User: The target is a transposase from Bacteroidota, possibly just one domain of it.

Target sequence: MSLQKQGISLNKLRRYQLILELYHRHKTEDIADAVVLRKYIYPVYPISRTTLWTILTTPVNKELRELETQINQQQQLFS

Starting nanobody, numbered sequentially along the chain: EVQLVESGGGQVETGGSLRLSCQASGSIDDLNIIAWFRQRPGKEREFVATILTGIDLLTYGSSVKGRFTISRDNAKSTVYLQMNSLKPEDTAVYYCYAAEGIRYSWGQGTQVTVSS

Folding the sequences together gives this model.
Amino acid sequence: MSLQKQGISLNKLRRYQLILELYHRHKTEDIADAVVLRKYIYPVYPISRTTLWTILTTPVNKELRELETQINQQQQLFS
Amino acid sequence: EVQLVESGGGQVETGGSLRLSCQASGSIDDLNIIAWFRQRPGKEREFVATILTGIDLLTYGSSVKGRFTISRDNAKSTVYLQMNSLKPEDTAVYYCYAAEGIRYSWGQGTQVTVSS
């Protein structure tokens, strides 16, 4: 993966973490995901319901660790 | 499913300090969000502080910012809330919260009482 693609992927995963924080800050057992999205997420991050579902089902920490491993291995090769 | 147990609550005078602990039953390395919430008497449960573990970003509710500090120790699978300059309005049951994607867990809560 190129350095440009690693930077894009890292920024996407960091954005997902911020959206997850907003979701979990406001989600209670009594509030539907559509309400959380409309009232609390969309005004800050104008994403679709499909995108929210993608974020909720993405293994973000696993993907971050894999990306960080790739970056560290590249840095060791050029050190 | 991670199980969470809070401790460290109690009574303290206005201006005092307490440190809450939240012990997780397993590793906290893969959790996206680790957080503290509280429920004040007669109020809805409210956000206090979070850690976004992937980027180590800390976020605080406006009423506690500058006074409370969230932290973690991954080796001990433990999350902390250092509460300084406590006020009577901080009296609440404090809950630990953890989530990985759509899955989440709540602790049973620990009572903090701040006397005037």

Model: Every structure and binding outcome here comes from computation, not from experiment.

User: Is L31M+T50K predicted to improve on the parent, our best design so far?

Model: No, it is a predicted step backward. In the parent, L31's backbone hydrogen-bonds to target N61, and T50 in CDR2 to target E21. The mutant has no reliable pose. Lysine could pair with E21 in principle, but may be too long here or repelled by target R25.

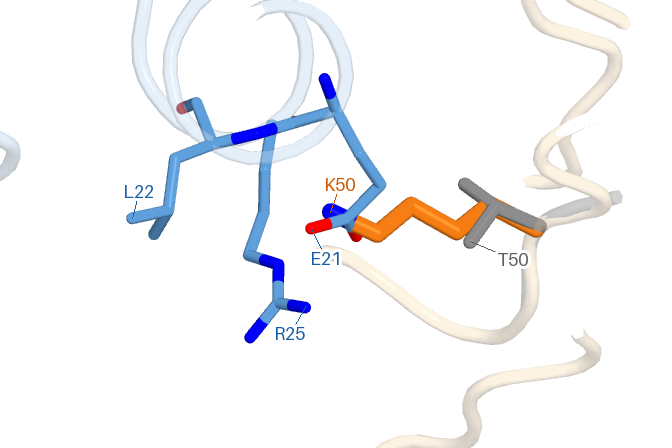
T50K overlaid on the parent's pose near E21, L22 and R25, with the old side chain gray, the new one orange and target residues blue. Here and below, any dashes link polar atoms that lie close in one sampled model; a bond that most other predictions lack is treated as absent in the text.

User: Judge T50Y+G101N: does binding drop?

Model: Yes, predicted binding drops, and the pose becomes uncertain. Tyrosine replaces the small hydroxyl side chain that reaches target E21, while asparagine replaces a CDR3 glycine whose backbone bonds to target H24. Added bulk at either site could be responsible.

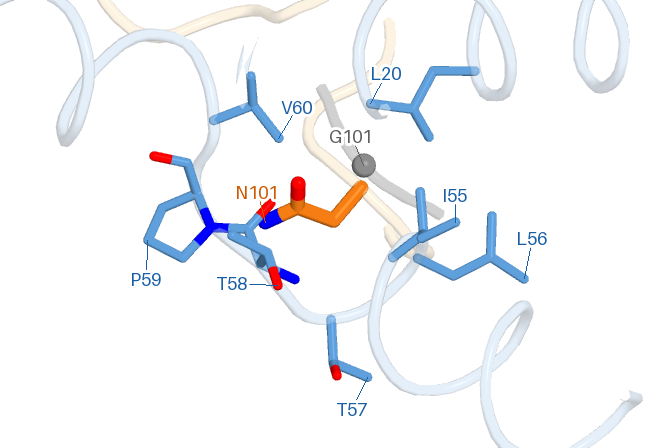
G101N beside target L20 and the stretch from I55 to V60.

User: Is G101R+I102N an upgrade or a downgrade?

Model: A large predicted downgrade. The parent's I102 rests against target W53 and L56 and makes a backbone-to-backbone hydrogen bond with L56. No dependable pose emerges, but polar asparagine probably suits that greasy patch poorly, and arginine adds charge next door.

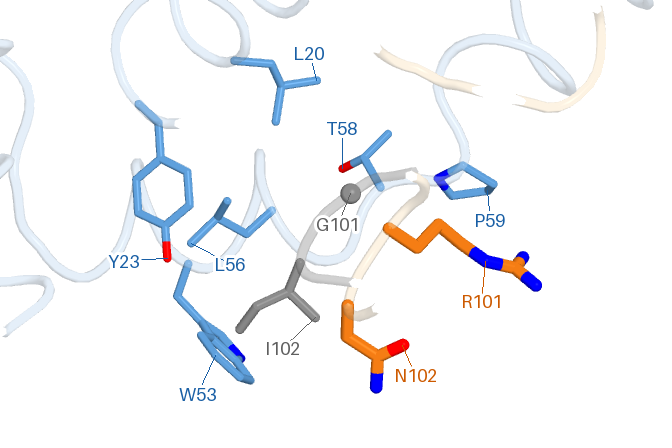
G101R+I102N overlaid on the parent's pose near target Y23, W53, L56 and P59.

User: How would binding shift with G54L+Y97E?

Model: It would likely weaken. G54 in CDR2 only grazes target Q17 and N61, whereas Y97 in CDR3 both packs against and hydrogen-bonds to target H24. Losing that ring is a plausible cost, though the mutant's placement is too uncertain to confirm it.

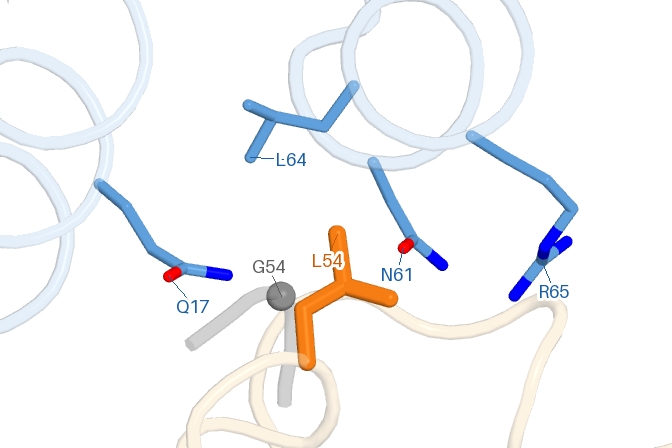
G54L near target Q17, N61, L64 and R65.

User: True or false: G101L+Y104F would outperform the parent.

Model: False, it is predicted to underperform, with no settled pose. G101 offers a backbone bond to target H24, and Y104 has no consistent target contact. These contacts don't reveal which edit hurts.

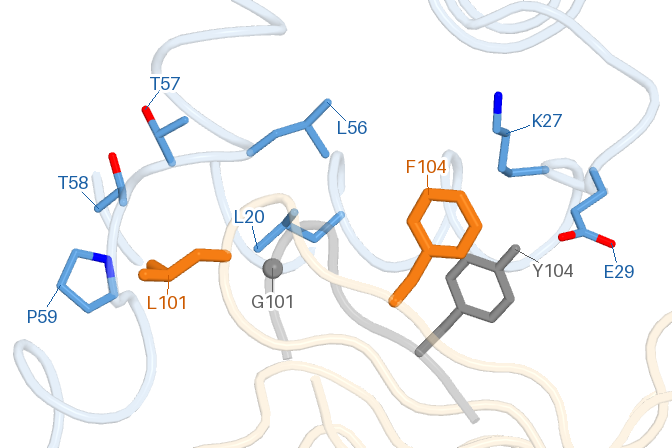
G101L+Y104F with target K27, E29 and L56 through P59.

User: Would N32R+L52F be an improvement?

Model: No, a long step backward in the predictions. N32 in CDR1 touches target L20 and hydrogen-bonds to N61, while L52 in CDR2 lies against target Q17, L18 and E21. Both replacements are larger and may crowd a close fit, although the mutant cannot be placed with confidence.

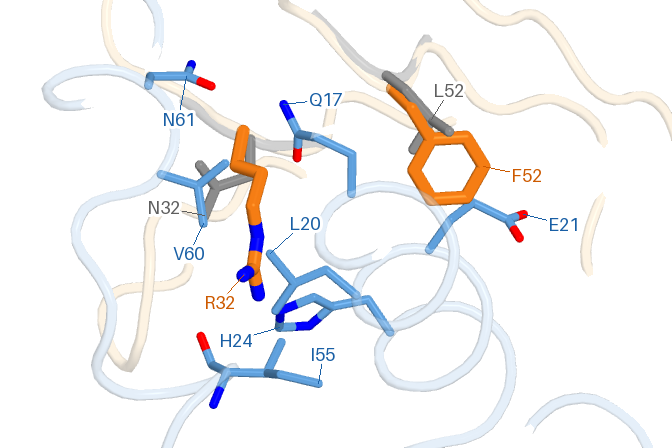
N32R+L52F overlaid on the parent's pose near target Q17, L20, E21 and N61.

User: Does binding drop with G54P+A99V?

Model: Yes, it is expected to drop, and the pose is unresolved. A99 sits against target H24, where branched valine may not fit. G54 hardly meets the target, but proline restricts the backbone and could reshape CDR2.

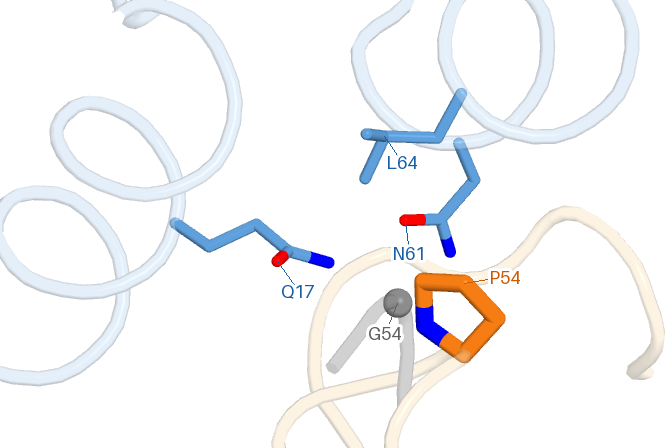
G54P near target Q17, N61 and L64.

User: Upgrade or downgrade for I33A+G54T?

Model: A predicted downgrade. I33 in CDR1 spans target L20, E21 and H24, and alanine probably leaves much of that surface uncovered. The mutant has no trustworthy pose, and losing glycine's flexibility at 54 may also matter.

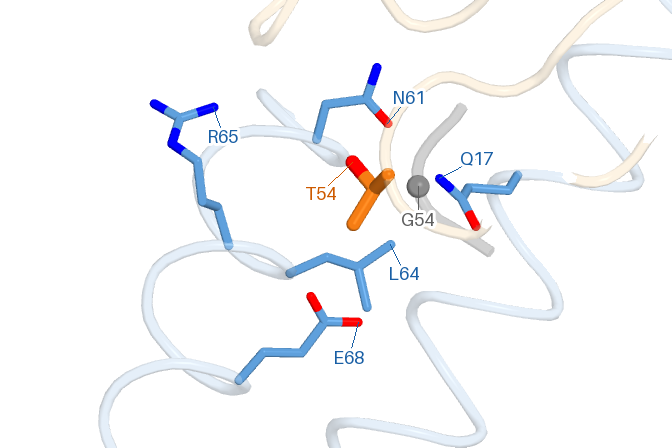
G54T near target Q17, N61, R65 and E68.

User: What would L52K+L57V do to binding?

Model: It would likely weaken it, leaving the pose in doubt. The binder's L57 only brushes target L18, so suspicion falls more on L52. Lysine there swaps a branched hydrophobic side chain, lying across target Q17, L18 and E21, for a flexible, charged one.

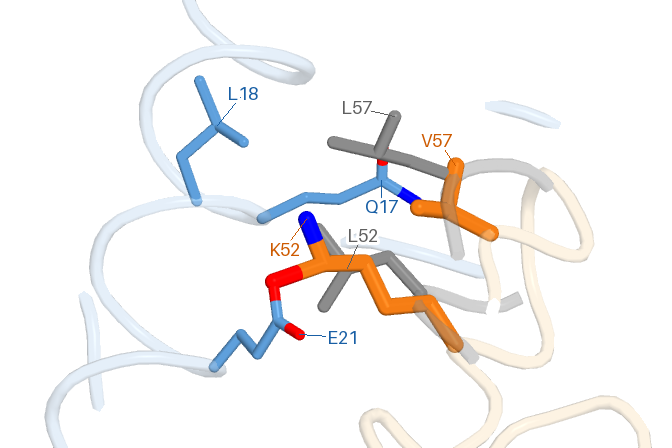
L52K+L57V facing target Q17, L18 and E21.

User: True or false: I33Y+T59W would beat the parent.

Model: True, it is predicted to, and it becomes the new parent. Y33 keeps the packing on target E21 and H24, though not L20. The binder's T59 only skimmed target E21 and R25, and W59 finds no steady contact, so tyrosine seems the likelier contributor.

Elsewhere, D29 gains packing and a backbone bond with target R65, and N32 bonds to the backbone of target T58. The gain comes despite losing the original N32 bond to target N61, the T50 bond to E21 and L52's packing on L18.

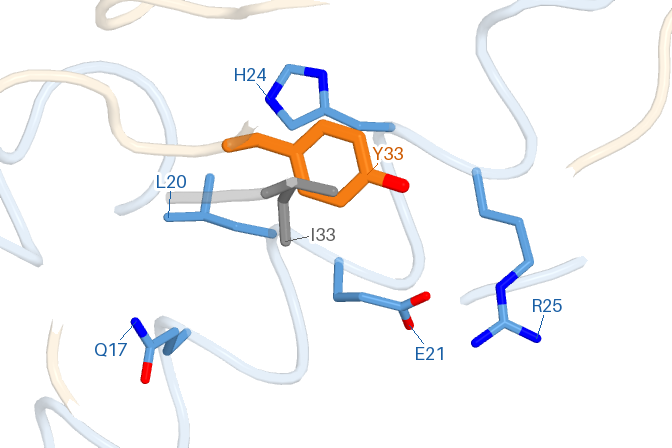
I33Y among target L20, E21, H24 and R25.

User: Does Y97T+G101N improve on this new parent?

Model: No, it is predicted to fall far behind, without a credible pose. G101 now only grazes target L56, while Y97 still packs against and bonds to target H24. Threonine keeps a hydroxyl but probably lacks the reach and surface of the ring.

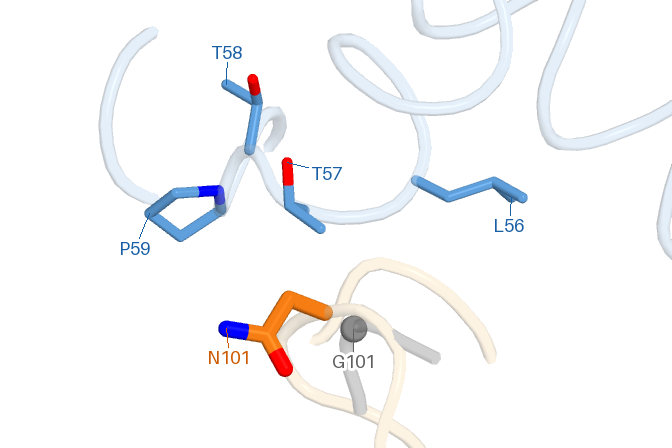
G101N beside target L56, T57, T58 and P59.

User: Judge L31T+L52Q: does binding drop?

Model: Yes, predicted binding drops sharply, and no clear pose forms. L31 bonds to target N61 through its backbone, and L52 packs on target Q17 and E21. Both become more polar, which might disturb CDR1's shape or loosen CDR2's packing.

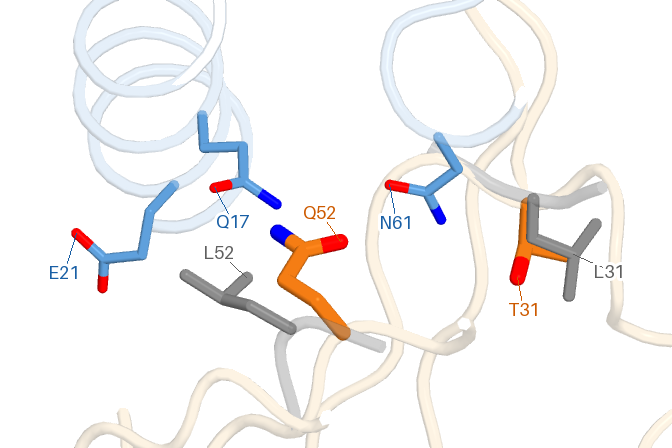
L31T+L52Q with target Q17, E21 and N61.

User: Is Y97L+A99N an upgrade or a downgrade?

Model: A steep predicted downgrade. Both Y97 and A99 press against target H24. The mutant's pose is unreliable, but leucine lacks a flat aromatic face, and asparagine puts a larger, polar group where a methyl fits.

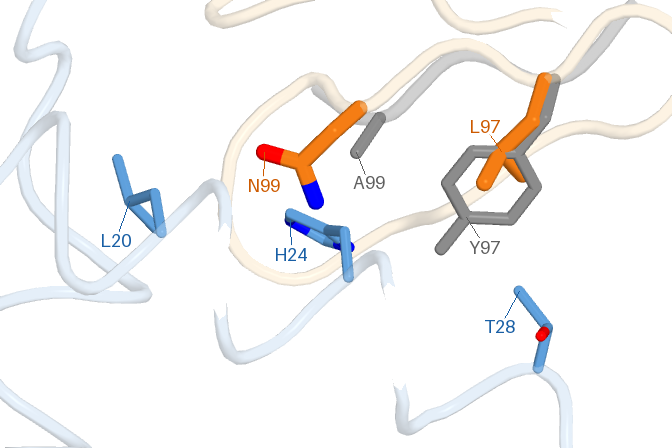
Y97L+A99N overlaid on the parent's pose near target L20, H24 and T28.

User: How would binding shift with L31D+Y33S?

Model: It would likely weaken a great deal, with no firm placement on the target. Serine gives up the ring covering target E21 and H24, echoing the earlier shrinkage to alanine. Aspartate also adds charge at 31, whose backbone bonds to target N61.

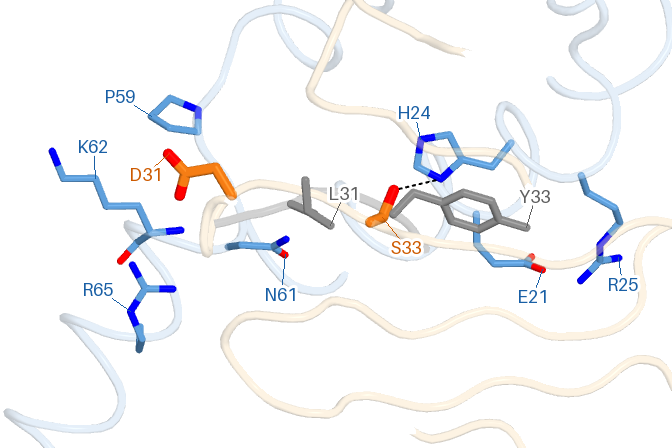
L31D+Y33S with target E21, H24, N61 and R65.

User: True or false: N32D+Y33F would outperform the parent.

Model: False, it is predicted to do far worse, and its pose is uncertain. N32 packs on target L20, P59 and V60 and hydrogen-bonds to the backbone of T58, V60 and N61. Aspartate has a similar shape but lacks the amide's hydrogen-bond donor, a plausible cause. Removing the hydroxyl from Y33, beside target E21 and H24, could contribute too.

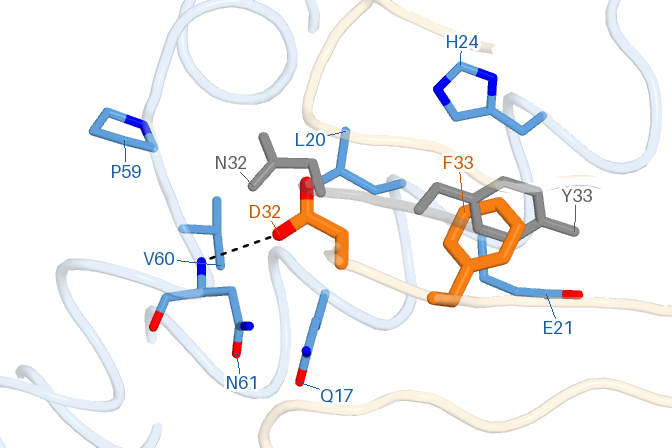
N32D+Y33F among target L20, E21, H24, V60 and N61.

User: Is D29L+G101L predicted to be an improvement?

Model: Yes, a large predicted improvement, and it takes over as the parent. Where G101 scarcely touched target L56, L101 packs on target T58 and P59, plausibly adding hydrophobic cover. L29 still packs on target R65, though D29's backbone bond to it is lost. In CDR2, T53 gains a backbone bond to target Q17 and packing on N61.

G101L lost earlier alongside Y104F on a different parent, so its effect may depend on context, and neither edit gets sole credit.

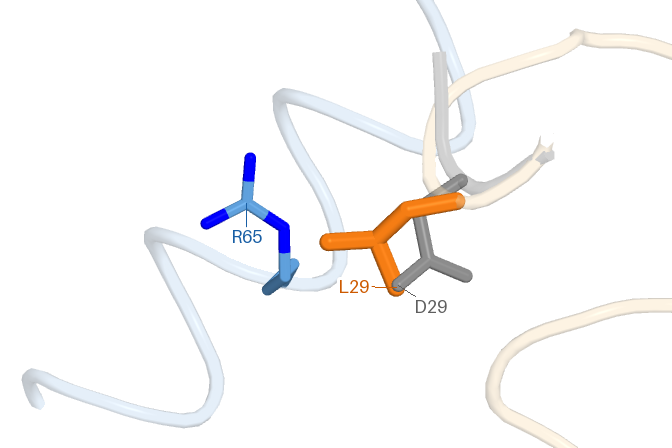
D29L beside target R65.

User: Does binding drop with N32Y+G54R?

Model: Yes, it drops heavily in the predictions, with no convincing pose. Tyrosine probably cannot reproduce N32's compact hydrogen bonding to the target backbone at T58, V60 and N61. G54 just grazes target E68, and any attraction arginine offers there fails to rescue the pair.

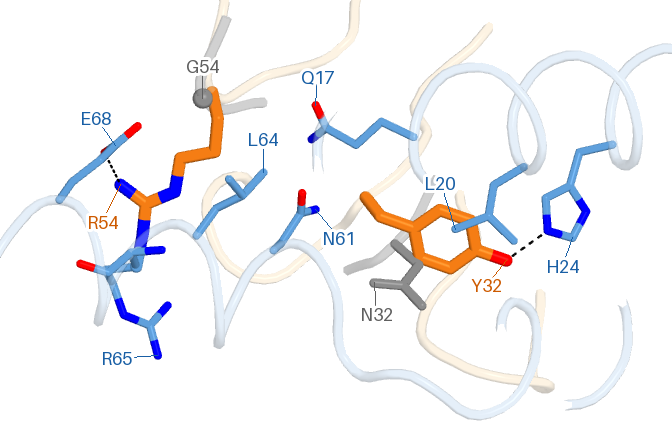
N32Y+G54R with target L20, N61, R65 and E68.

User: Upgrade or downgrade for W59T+Y97F?

Model: A predicted upgrade, and it is carried forward. W59, which packs on target E21 in this parent, returns to the original threonine and hydrogen-bonds to E21 instead. F97 loses the hydrogen bond to target H24 but keeps the packing, suggesting the ring matters more than the hydroxyl.

Backbone bonds also form from L29 to target R65 and from G54 to target Q17 and N61. Meanwhile, the binder's D30, F37 and T50 stop packing on target K62, T28 and E21, respectively. The two edits' shares cannot be separated.

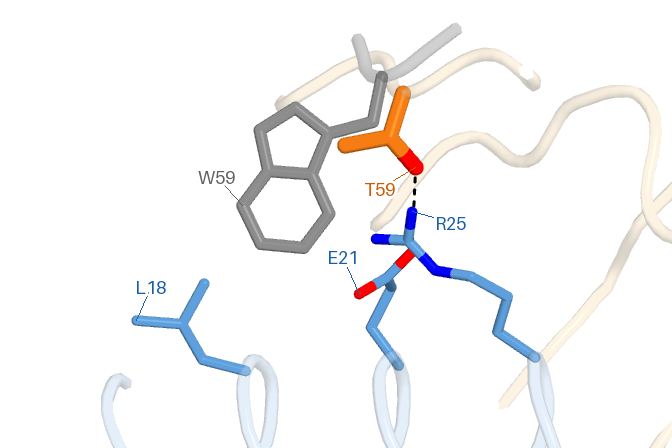
W59T near target L18, E21 and R25.

User: How would binding shift with D30Y+G54K?

Model: It would likely weaken greatly, and the pose becomes unclear. Tyrosine removes the charge behind D30's salt bridge with target R65. Lysine may also distort the turn where G54's backbone bonds to target Q17 and N61.

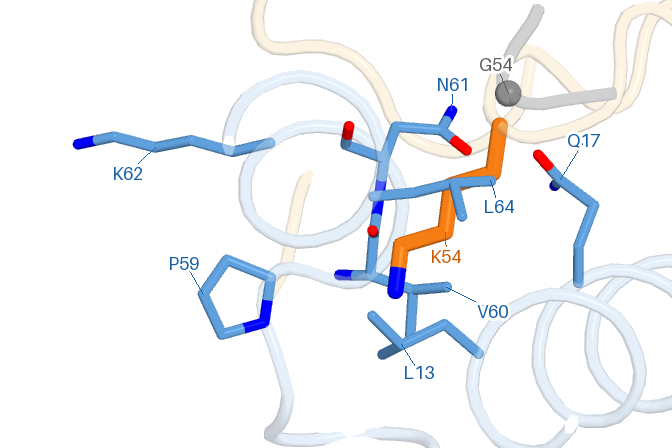
G54K overlaid on the parent's pose near target Q17, N61 and L64.

User: Which design is best overall?

Model: The one carrying D29L+I33Y+Y97F+G101L, with T59 restored. It has a confidently modelled interface and is predicted to bind far better than the start.

Final sequence: EVQLVESGGGQVETGGSLRLSCQASGSILDLNYIAWFRQRPGKEREFVATILTGIDLLTYGSSVKGRFTISRDNAKSTVYLQMNSLKPEDTAVYYCFAAELIRYSWGQGTQVTVSS

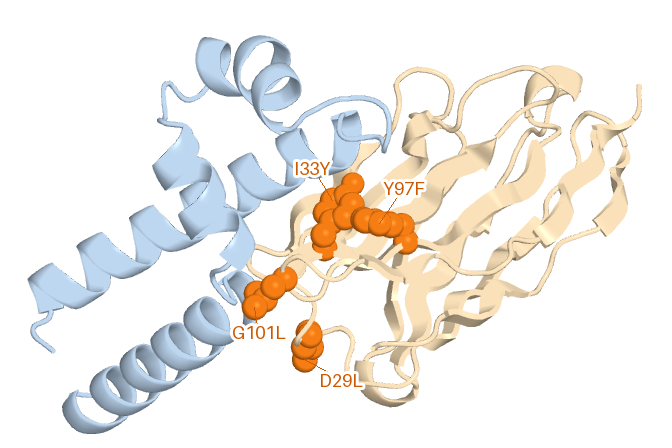
The final complex, with the target pale blue, the binder pale orange and side chains that differ from the start as orange spheres.

User: What does this target want from a binder?

Model: The predictions favor covering the helix from R14 to R25 together with the stretch from W53 to R65. Because edits came in pairs, preferences at single positions are inferences.

In CDR1, they favor N32 bonding to the target backbone around T58 to N61, Y33 covering target E21 and H24, and acidic D30 pairing with target R65. L29 and L31 add backbone bonds to target R65 and N61.

In CDR2, they favor hydrophobic L52 against target Q17 and E21, small hydroxyl side chains at 53 and 59 for target N61 and E21, and glycine at 54. The binder's I55 packs on target R14 and L18, and framework F47 on target R25.

In CDR3, they favor an aromatic ring at 97, small A99 and Y104 around target H24. Hydrophobic L101 covers target T57 to P59, and I102 covers W53 and L56.

They argue against replacing N32 or G54, shrinking 33, losing the ring at 97 or the charge at 30, enlarging 50 or 99, and putting polar or charged side chains at 31, 52, 101 or 102.